Substitutions in an antibody Fv directed at an IS110-like transposase

The target is a transposase IS110-like N-terminal domain-containing protein from Actinomycetes.

Target sequence: MAVPELWAGTDAGKAEHHCVVIDTEGKRKLSRRVANDEAALLQLIADVLALSGGEPVTWAIDLNAGGAALMIALLTDRFRMRFVEGLGSWVWCRQDLGCVC

Starting Fv, with each chain numbered sequentially: VH: DVQLQESGPSLVKPSQTLSLTCSVTGDSVSNFDWSWIRKFPGNRLEYMGFVMELGTKKYNPSLKSRISITRDTSKNQYYLDLNSVTTEDTATYYCANKSGDYWGQGTLVTVSA VL: DIVLTQSPATLSVTPGNSVSLSCRASQSVTALLHWYQQKSHESPRLLIKYASMRDSGIPSRFSGSGSGTDFTLSINSVETEDFGMYFCQQIFRFPYTFGGGTKLEIK

The two are predicted to dock like this:
């Protein structure tokens, strides 16, 4: 059975991030504030994979506030996932039906 | 401090439904992802399923739709229902959060005629 | 399902010596592997998460390594409270699975 493609939109910050996962129909599957530390981010990535059934997920990350380096390193180096530099307010507005920022 | 405690019958007859409760203290049941795991005689562990914060549920296919995991936020509890049990469902049942850092003490359930 | 094979099944050791426990996955689980300890009549206790990170309160004599398919739990200078069962668990692809366990016992 085909699993709908998931997008993980992340509003990155120095102390914490806000991650929203939506499916192709725009339904929210996860919405979380996550501390900017390795254990918390690994748990987030694992839970996003629980939603996708183990399939890779594309991450859109808003870099405006800084602080995304650890998340990007985990995604690309340890999990070999793709990310795109999101224009964060655009991504959040479209995926969440509300605006970020 | 988050604490988990299983409760329910210790003896269930074949073909009945096994119903267990996990009582959560120290935090809201809505703030975590929750799971049930069982340990068979002979030290084999089986992950039964989980429910995520926004309602996504995954159940082990080995249980063939016999399983249901539900929550009641007003009582701060979550539940396991396992239908049509056989003696092969005899195990110690644990509730745990999905990340695995909080576990109940476990409750032995025997399925016997 | 992803099969986790733990070896050895039983490991006898004199306190003070060091040991390594093996867990091998039938396919890659990336770094999404946990290690648990379970002593008699107790619930599992999370030791190592994500292959290499000690959980809060776990002594530094426990360490984990590996990624992909081959993982190791190391216990430096085993203490008497360390005897019991050790399980690995993958959390990469549902259904999540456990290894068959390694019993650590006094020699």
């Amino acid at each position: 059975m085909a699993v709908p493609e998931l997008w993980a939109g992340t509003d990155a910050g120095k102390a914490e991030h806000h991650c929203v996962v939506i499916d192709t129909e725009g339904k929210r599957k996860l919405s979380r504030r996550v501390a900017n530390d390795e254990a918390a981010l690994l748990q987030l990535i694992a839970d996003v994979l629980a939603l996708s059934g183990g399939e890779p997920v594309t991450w859109a990350i808003d870099l405006n506030a800084g602080g995304a380096a650890l998340m990007i390193a985990l995604l690309t180096d340890r999990f070999r996932m793709r990310f795109v530099e999101g224009l964060g307010s655009w991504v959040w507005c479209r995926q969440d039906l509300g605006c970020v920022c | 401090d988050v604490q988990l405690q299983e409760s329910g019958p210790s003896l269930v007859k074949p073909s009945q439904t096994l119903s267990l409760t996990c009582s959560v203290t120290g935090d809201s049941v809505s703030n975590f992802d929750w799971s049930w795991i069982r340990k068979f005689p002979g030290n084999r562990l089986e992950y039964m399923g989980f429910v995520m914060e926004l309602g996504t549920k995954k159940y082990n296919p080995s249980l063939k739709s016999r399983i249901s995991i539900t929550r009641d936020t007003s009582k701060n509890q979550y539940y396991l229902d396992l239908n049509s049990v056989t003696t092969e469902d005899t195990a110690t049942y644990y509730c745990a959060n999905k990340s695995g850092d909080y576990w109940g003490q476990g409750t032995l359930v025997t399925v016997s005629a | 399902d992803i099969v986790l094979t733990q070896s050895p099944a039983t490991l006898s050791v004199t306190p003070g010596n060091s040991v390594s426990l093996s867990c091998r996955a039938s396919q890659s689980v990336t770094a999404l592997l946990h290690w648990y300890q379970q002593k008699s009549h107790e619930s599992p206790r999370l030791l190592i998460k994500y292959a290499s990170m000690r959980d809060s309160g776990i002594p530094s004599r426990f360490s984990g390594s590996g990624s992909g398919t081959d993982f190791t739990l190391s216990i430096n200078s085993v203490e008497t409270e360390d005897f019991g069962m050790y399980f690995c668990q993958q959390i990469f692809r549902f259904p999540y699975t456990f290894g068959g366990g390694t019993k650590l016992e006094i020699k």

All structures and binding outcomes here are computed predictions, untested by experiment.

Trial 1. Heavy F50M and T56I alter CDR-H2, where Phe50 grazes target Ala50 and Thr56 rests against target Leu51. The binder bearing them is predicted to stick less well than the starting design, which remains the best design so far. Met50 and Ile56 keep the same neighbors, but heavy Asp33 loses its salt bridge to target Arg32. The cost may therefore be indirect, arising from a small shift of the loops.

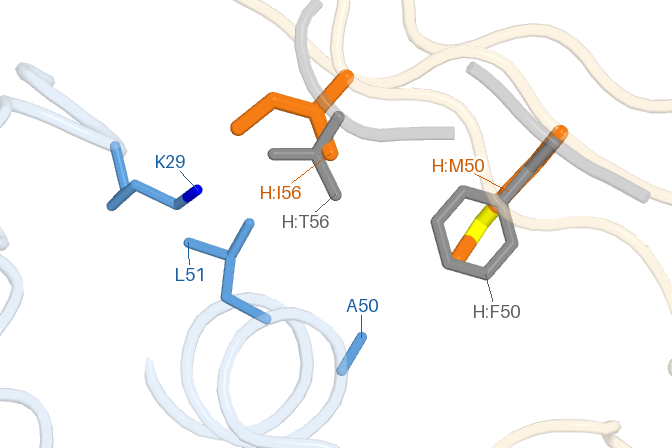
Heavy F50M and T56I beside target Lys29, Ala50 and Leu51, with old side chains gray, new ones orange and target residues blue. In every panel, a dashed line is a polar contact in that particular model; the text follows the consensus of the predictions, so the two can differ.

Trial 2. Heavy E53K replaces a glutamate paired with target Arg32, and heavy S99Q a CDR-H3 serine that brushes target Gln43. The modelled complex appears far less stable than the best design so far, and both are dropped. No reliable binding arrangement emerges. Repulsion between Lys53 and the arginine is a plausible cause, though the longer Gln99 could contribute.

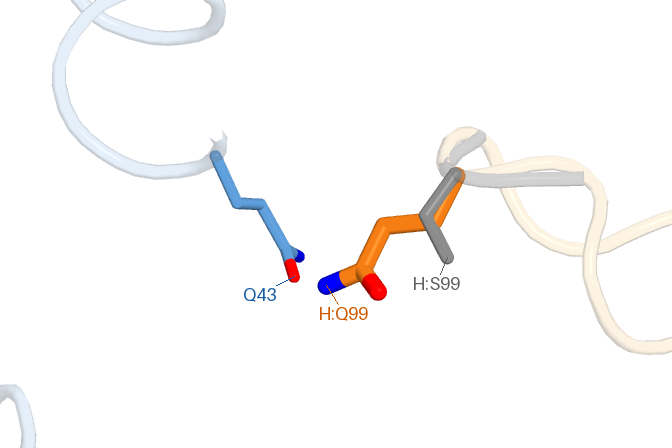
Heavy S99Q near target Gln43, with the variant overlaid on the earlier design's pose.

Trial 3. Heavy K98F changes the CDR-H3 lysine that forms a salt bridge with target Asp47, while light A31L enlarges a CDR-L1 alanine touching target Arg78. The predicted affinity trails that of the best design so far by a wide margin, and neither is kept. The binder's placement becomes uncertain. Phenylalanine cannot balance the aspartate's charge and leucine may crowd its site, but their effects cannot be separated.

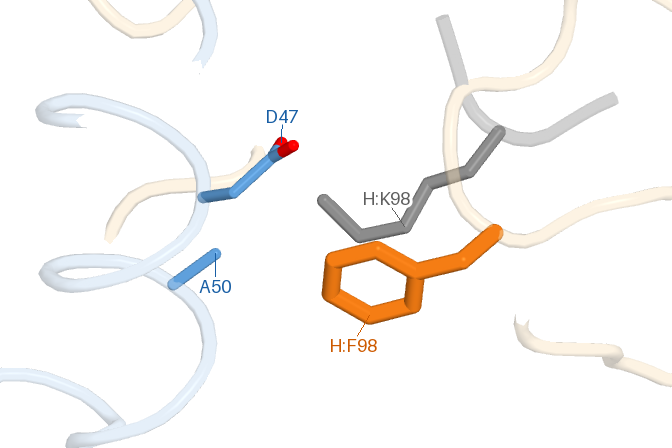
Heavy K98F with target Asp47 and Ala50.

Trial 4. Heavy K58R and light Y96R act on lightly engaged residues: Lys58 in CDR-H2 skims target Ala50, Leu51 and Gly53, and Tyr96 in CDR-L3 skims the same alanine. Predicted binding is much weaker, so the pair is discarded. The model finds no convincing docking. Bulky, charged arginines may be hard to accommodate around this nonpolar end of the target helix.

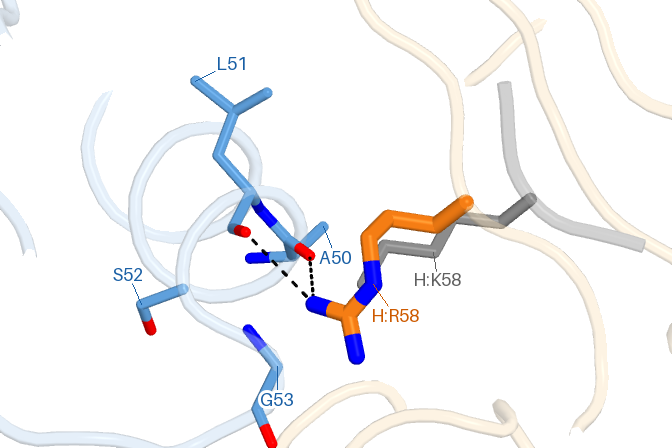
Heavy K58R with target Ala50, Leu51, Ser52 and Gly53.

Trial 5. Heavy K98G and S99D replace the lysine paired with target Asp47 and the serine beside target Gln43. Were the binder to take them on, the expected result would be a loss of binding, and it stays unchanged. Both new residues only graze Gln43. Heavy Phe32 and Glu53 gain contacts on the target strand around Arg32, while heavy Leu54 leaves target Lys29 and light Leu32 leaves target Ala46. Losing the salt bridge while adding negative charge near Asp47 probably outweighs the gains.

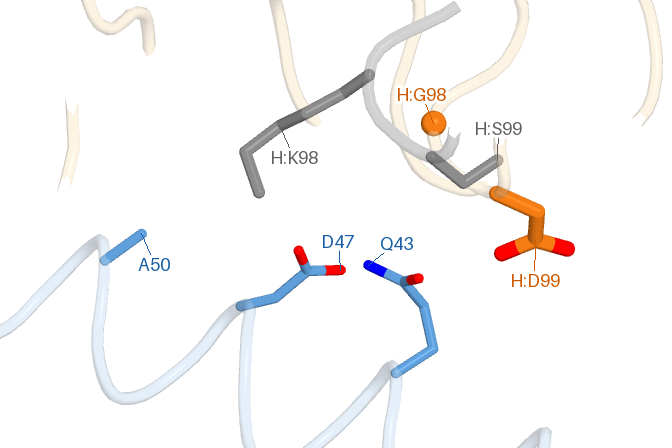
Heavy K98G and S99D with target Gln43, Asp47 and Ala50.

Trial 6. Light A31N alters the alanine against target Arg78, and light F92V shrinks a CDR-L3 phenylalanine lying on target Leu49. This binder is predicted to stick about as well as the best design so far, which is retained. Asn31 still meets Arg78, whereas Val92 only just reaches target Leu49 and Gly54. Either the ring is dispensable here or the asparagine makes up for its loss.

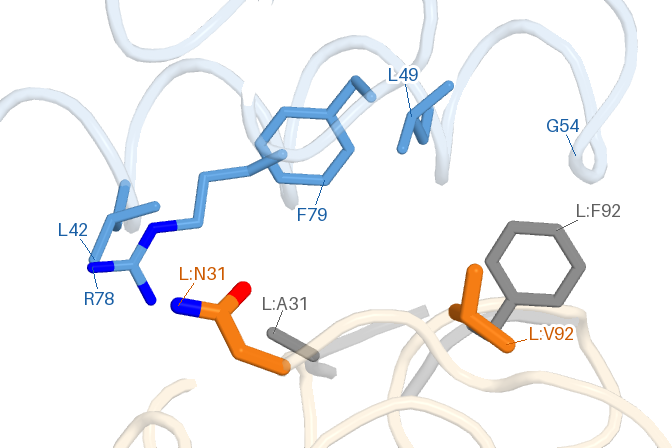
Light A31N and F92V with target Leu42, Leu49, Gly54, Arg78 and Phe79.

Trial 7. Heavy L54F and T56P change CDR-H2 residues that contact the target at Lys29 and Leu30, and at Leu51, respectively. Carrying them, the complex appears far less stable in the model, and they are set aside. Its geometry cannot be predicted with confidence. The aromatic ring may be too large beside the strand, or proline, which restricts the backbone and lacks an amide hydrogen, may distort the loop.

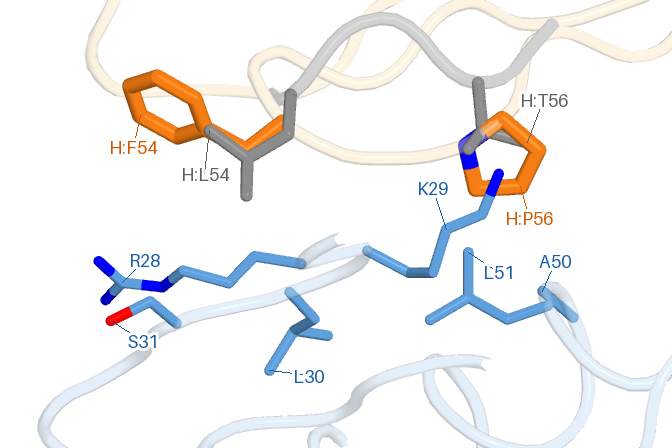
Heavy L54F and T56P near target Lys29, Leu30 and Leu51, with the variant overlaid on the earlier design's pose.

Trial 8. Light M53V shortens a CDR-L2 methionine lying across target Glu38 and Ala39, and light R93S removes a CDR-L3 arginine paired with target Glu55. The computed affinity falls below that of the best design so far, so neither is adopted. Val53 keeps only a faint touch on Ala39, and Ser93 has no lasting contact. Both seem too short to do their predecessors' work.

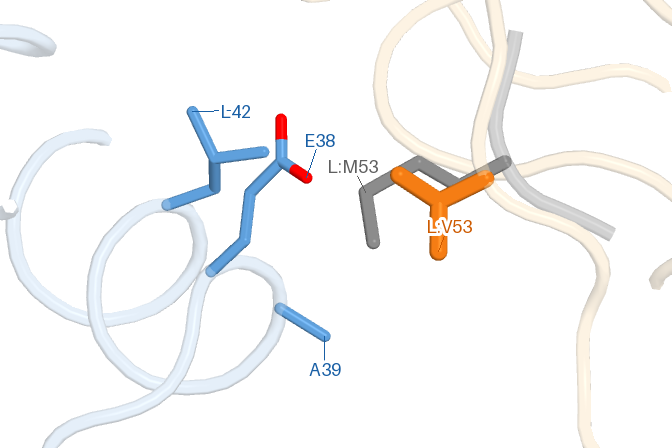
Light M53V with target Glu38, Ala39 and Leu42.

Trial 9. Heavy F50G removes the ring that grazes target Ala50, and light R93Y replaces the partner of target Glu55. Binding is predicted to be much weaker, and the starting design stands. No dependable model of the complex results. Tyrosine cannot form the salt bridge, and glycine may leave a cavity that loosens the binding surface, so either could be responsible.

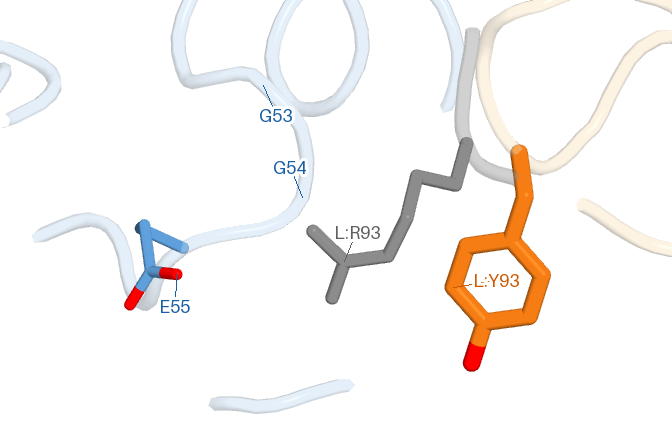
Light R93Y with target Gly53, Gly54 and Glu55.

Trial 10. Light K49Q changes a framework lysine with no persistent target contact. Light Y50W changes the adjacent CDR-L2 tyrosine, which lies against target Leu42 and Gln43 and hydrogen bonds to the latter's backbone. Taking on both is expected to leave binding about the same, and they are not retained. Gln49 brushes Gln43, and Trp50 extends its packing to target Ala46, but the hydrogen bond disappears and light Leu32 loses Ala46. The larger ring seems to trade contacts rather than add them.

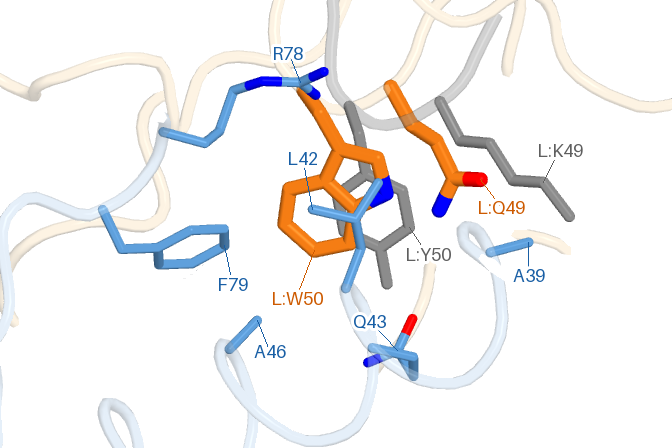
Light K49Q and Y50W with target Leu42, Gln43 and Ala46.

Trial 11. Heavy M52L and L54I exchange hydrophobic residues in CDR-H2, where Met52 contacts target Asp47 and Leu51, and Leu54 contacts target Lys29 and Leu30. The binder bearing them is predicted to stick better and becomes the best design so far. Leu52 now meets target Leu30 and Leu51, and Ile54 meets target Arg28 and Leu30. Heavy Thr56 moves from Leu51 to Lys29, hydrogen bonding to its backbone, and light Leu32 gains target Leu42. Heavy Glu53 loses its salt bridge, and light Ala31 loosens from target Arg78. Together, the branched side chains apparently seat the loop better along the target strand.

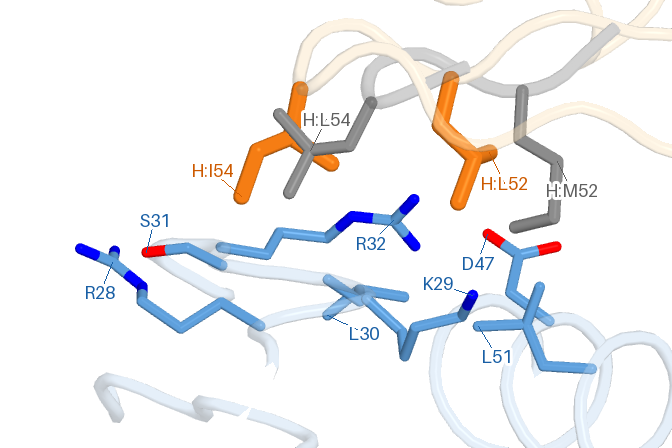
Heavy M52L and L54I with target Arg28, Lys29, Leu30, Asp47 and Leu51.

Trial 12. Light T30S and A31V alter CDR-L1, where Thr30 touches target Phe79 and Ala31 now only skims target Arg78. The predicted complex appears more stable than the best design so far, and both substitutions are carried forward. Ser30 keeps Phe79 and hydrogen bonds to the Arg78 backbone, while Val31 nestles against target Leu42 and Arg78. Heavy Leu52 loses target Leu30. The added polar anchor and fuller nonpolar packing probably share the credit.

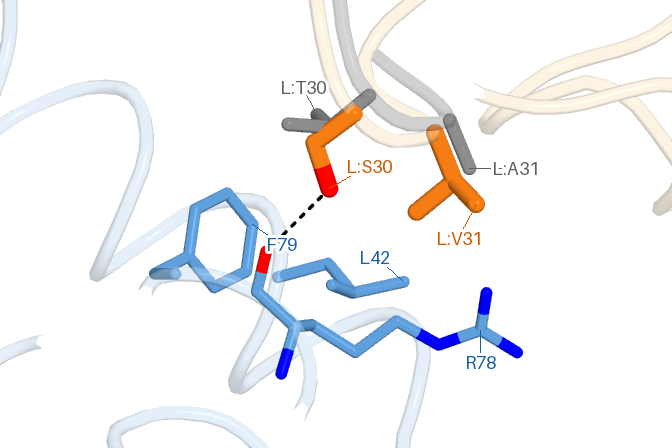
Light T30S and A31V with target Leu42, Arg78 and Phe79.

Trial 13. Light D55N neutralizes a CDR-L2 aspartate that lies clear of the target, and light Y96P replaces a tyrosine now resting on target Ala50. The predicted affinity roughly equals that of the best design so far, which stays in place. Neither new residue engages the target. Heavy Phe50 shifts from Ala50 to target Leu51, heavy Leu52 regains target Leu30, and heavy Lys58 hydrogen bonds to the Ala50 backbone. These adjustments may offset the missing ring.

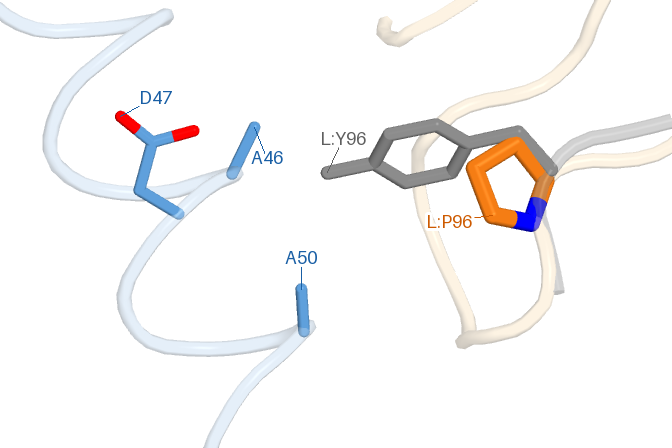
Light Y96P with target Ala46, Asp47 and Ala50.

Trial 14. Light Y96P again removes the ring on target Ala50, this time with heavy F32H at a CDR-H1 position lacking stable target contact. Computed binding is about the same, and the pair is not kept. His32 and Pro96 stay off the target. Heavy Phe50 again moves to target Leu51, and heavy Lys58 bonds to the backbones of Ala50 and Leu51. The recurrence suggests that the heavy chain can compensate for losing Tyr96.

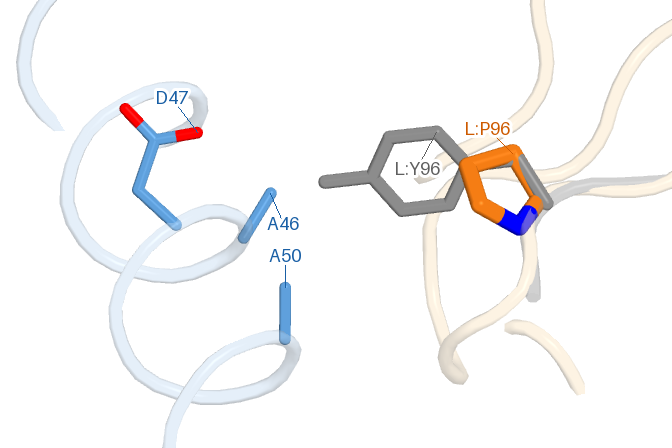
Light Y96P beside target Ala46, Asp47 and Ala50.

Trial 15. Light S30I replaces the serine bonded to the target Arg78 backbone, and light L32I reshapes a leucine contacting target Leu42, Ala46 and Phe79. Adopting them is predicted to bring a large loss of binding, so they are rejected. Ile30 touches Arg78 and Phe79 but has no hydroxyl for the hydrogen bond. Ile32 loses Leu42, and light Val31 loses both its partners. Heavy Phe50 slides to target Leu51, and light Arg93 approaches the like-charged target Arg94. Branching close to the backbone at both positions may unseat CDR-L1.

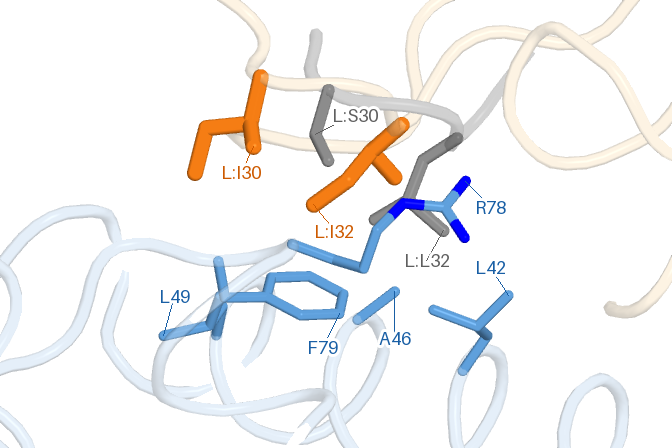
Light S30I and L32I with target Leu42, Ala46, Arg78 and Phe79.

Trial 16. Heavy D33H replaces a CDR-H1 aspartate that pairs with target Arg32 but sits near the like-charged target Asp47. Heavy I54V trims the isoleucine on target Leu30. The variant is expected to stick about as well as the best design so far and does not displace it. His33 lightly touches target Arg32, Gln43 and Asp47, while Val54 spans target Lys29, Leu30 and Ser31. Heavy Glu53 recovers its salt bridge to Arg32, which, with less repulsion from Asp47, may balance the lost pairing.

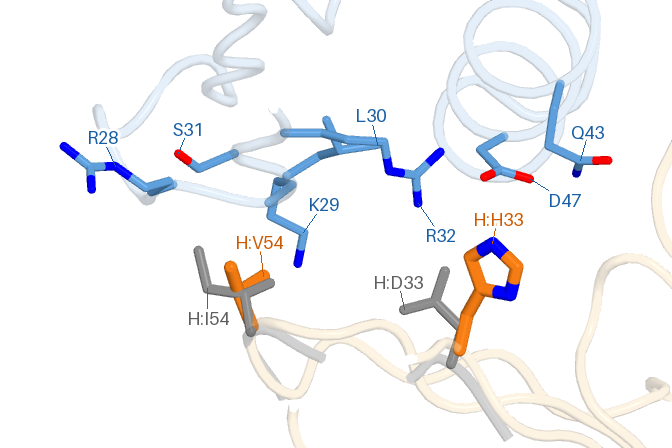
Heavy D33H and I54V with target Lys29, Leu30, Ser31, Arg32, Gln43 and Asp47.

Trial 17. Heavy K98T replaces the partner of target Asp47, and light F92P the ring lying on target Leu49 and Phe79. The modelled complex appears far less stable than the best design so far, and both are discarded. No trustworthy binding orientation is found. Threonine cannot supply the salt bridge, and proline may bend CDR-L3. Every replacement of Lys98 has fared worse, though always alongside another substitution.

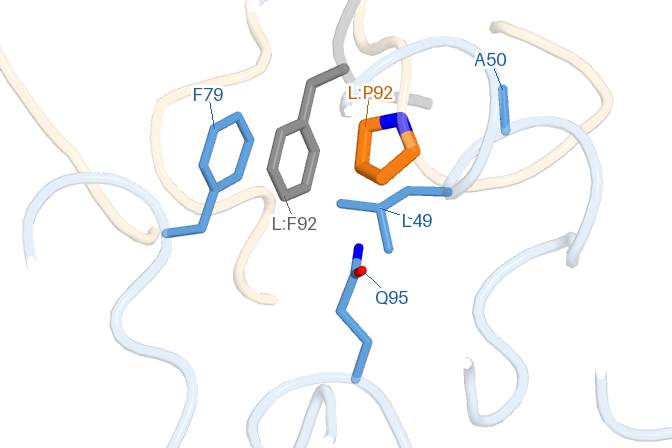
Light F92P with target Leu49, Ala50, Phe79 and Gln95.

The best design overall comes from trial 12 and carries heavy M52L and L54I with light T30S and A31V. It is predicted to bind better than the starting design, with moderate confidence in the modelled interface.

Final sequence: VH: DVQLQESGPSLVKPSQTLSLTCSVTGDSVSNFDWSWIRKFPGNRLEYMGFVLEIGTKKYNPSLKSRISITRDTSKNQYYLDLNSVTTEDTATYYCANKSGDYWGQGTLVTVSA VL: DIVLTQSPATLSVTPGNSVSLSCRASQSVSVLLHWYQQKSHESPRLLIKYASMRDSGIPSRFSGSGSGTDFTLSINSVETEDFGMYFCQQIFRFPYTFGGGTKLEIK

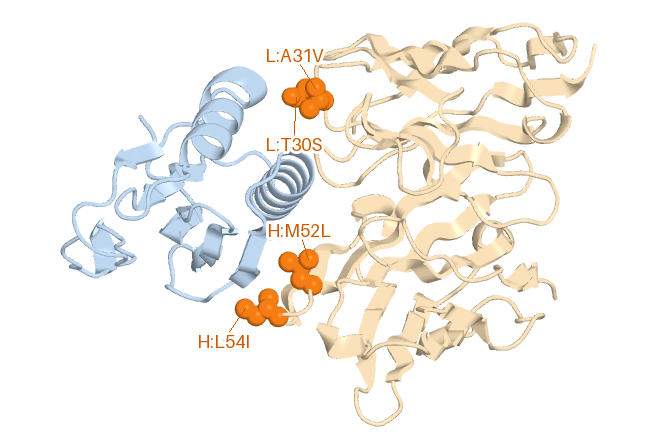
The final complex, with the target pale blue, the binder pale orange and side chains that differ from the start shown as orange spheres.

The predictions favor closely fitted nonpolar side chains supported by polar anchors, although paired substitutions leave individual contributions uncertain. On the target's helical patch of Leu42, Ala46, Leu49, Arg78 and Phe79, they favor light Val31 and Leu32, with a small hydrogen-bonding serine at light 30. An aromatic residue at light 50 and the long Met53 cover the neighboring helix surface. Light Phe92 and Tyr96 add packing but tolerate some replacements.

On the heavy side, branched aliphatic residues at 52 and 54 suit target Leu51 and Leu30, with Thr56 bonding to the target Lys29 backbone and Phe50 against target Ala50. Target Asp47 appears to want a positive charge at heavy 98, and target Arg32 an acidic partner at heavy 33 or 53.

The combinations to avoid, on these predictions, include those that remove heavy Lys98, make heavy 53 positive, crowd arginines around target Ala50 or put isoleucines at light 30 and 32. Glycine at heavy 50 and proline at heavy 56 or light 92 are also suspect. Replacements of light Arg93 warrant caution too, although its salt bridge is absent from the final model.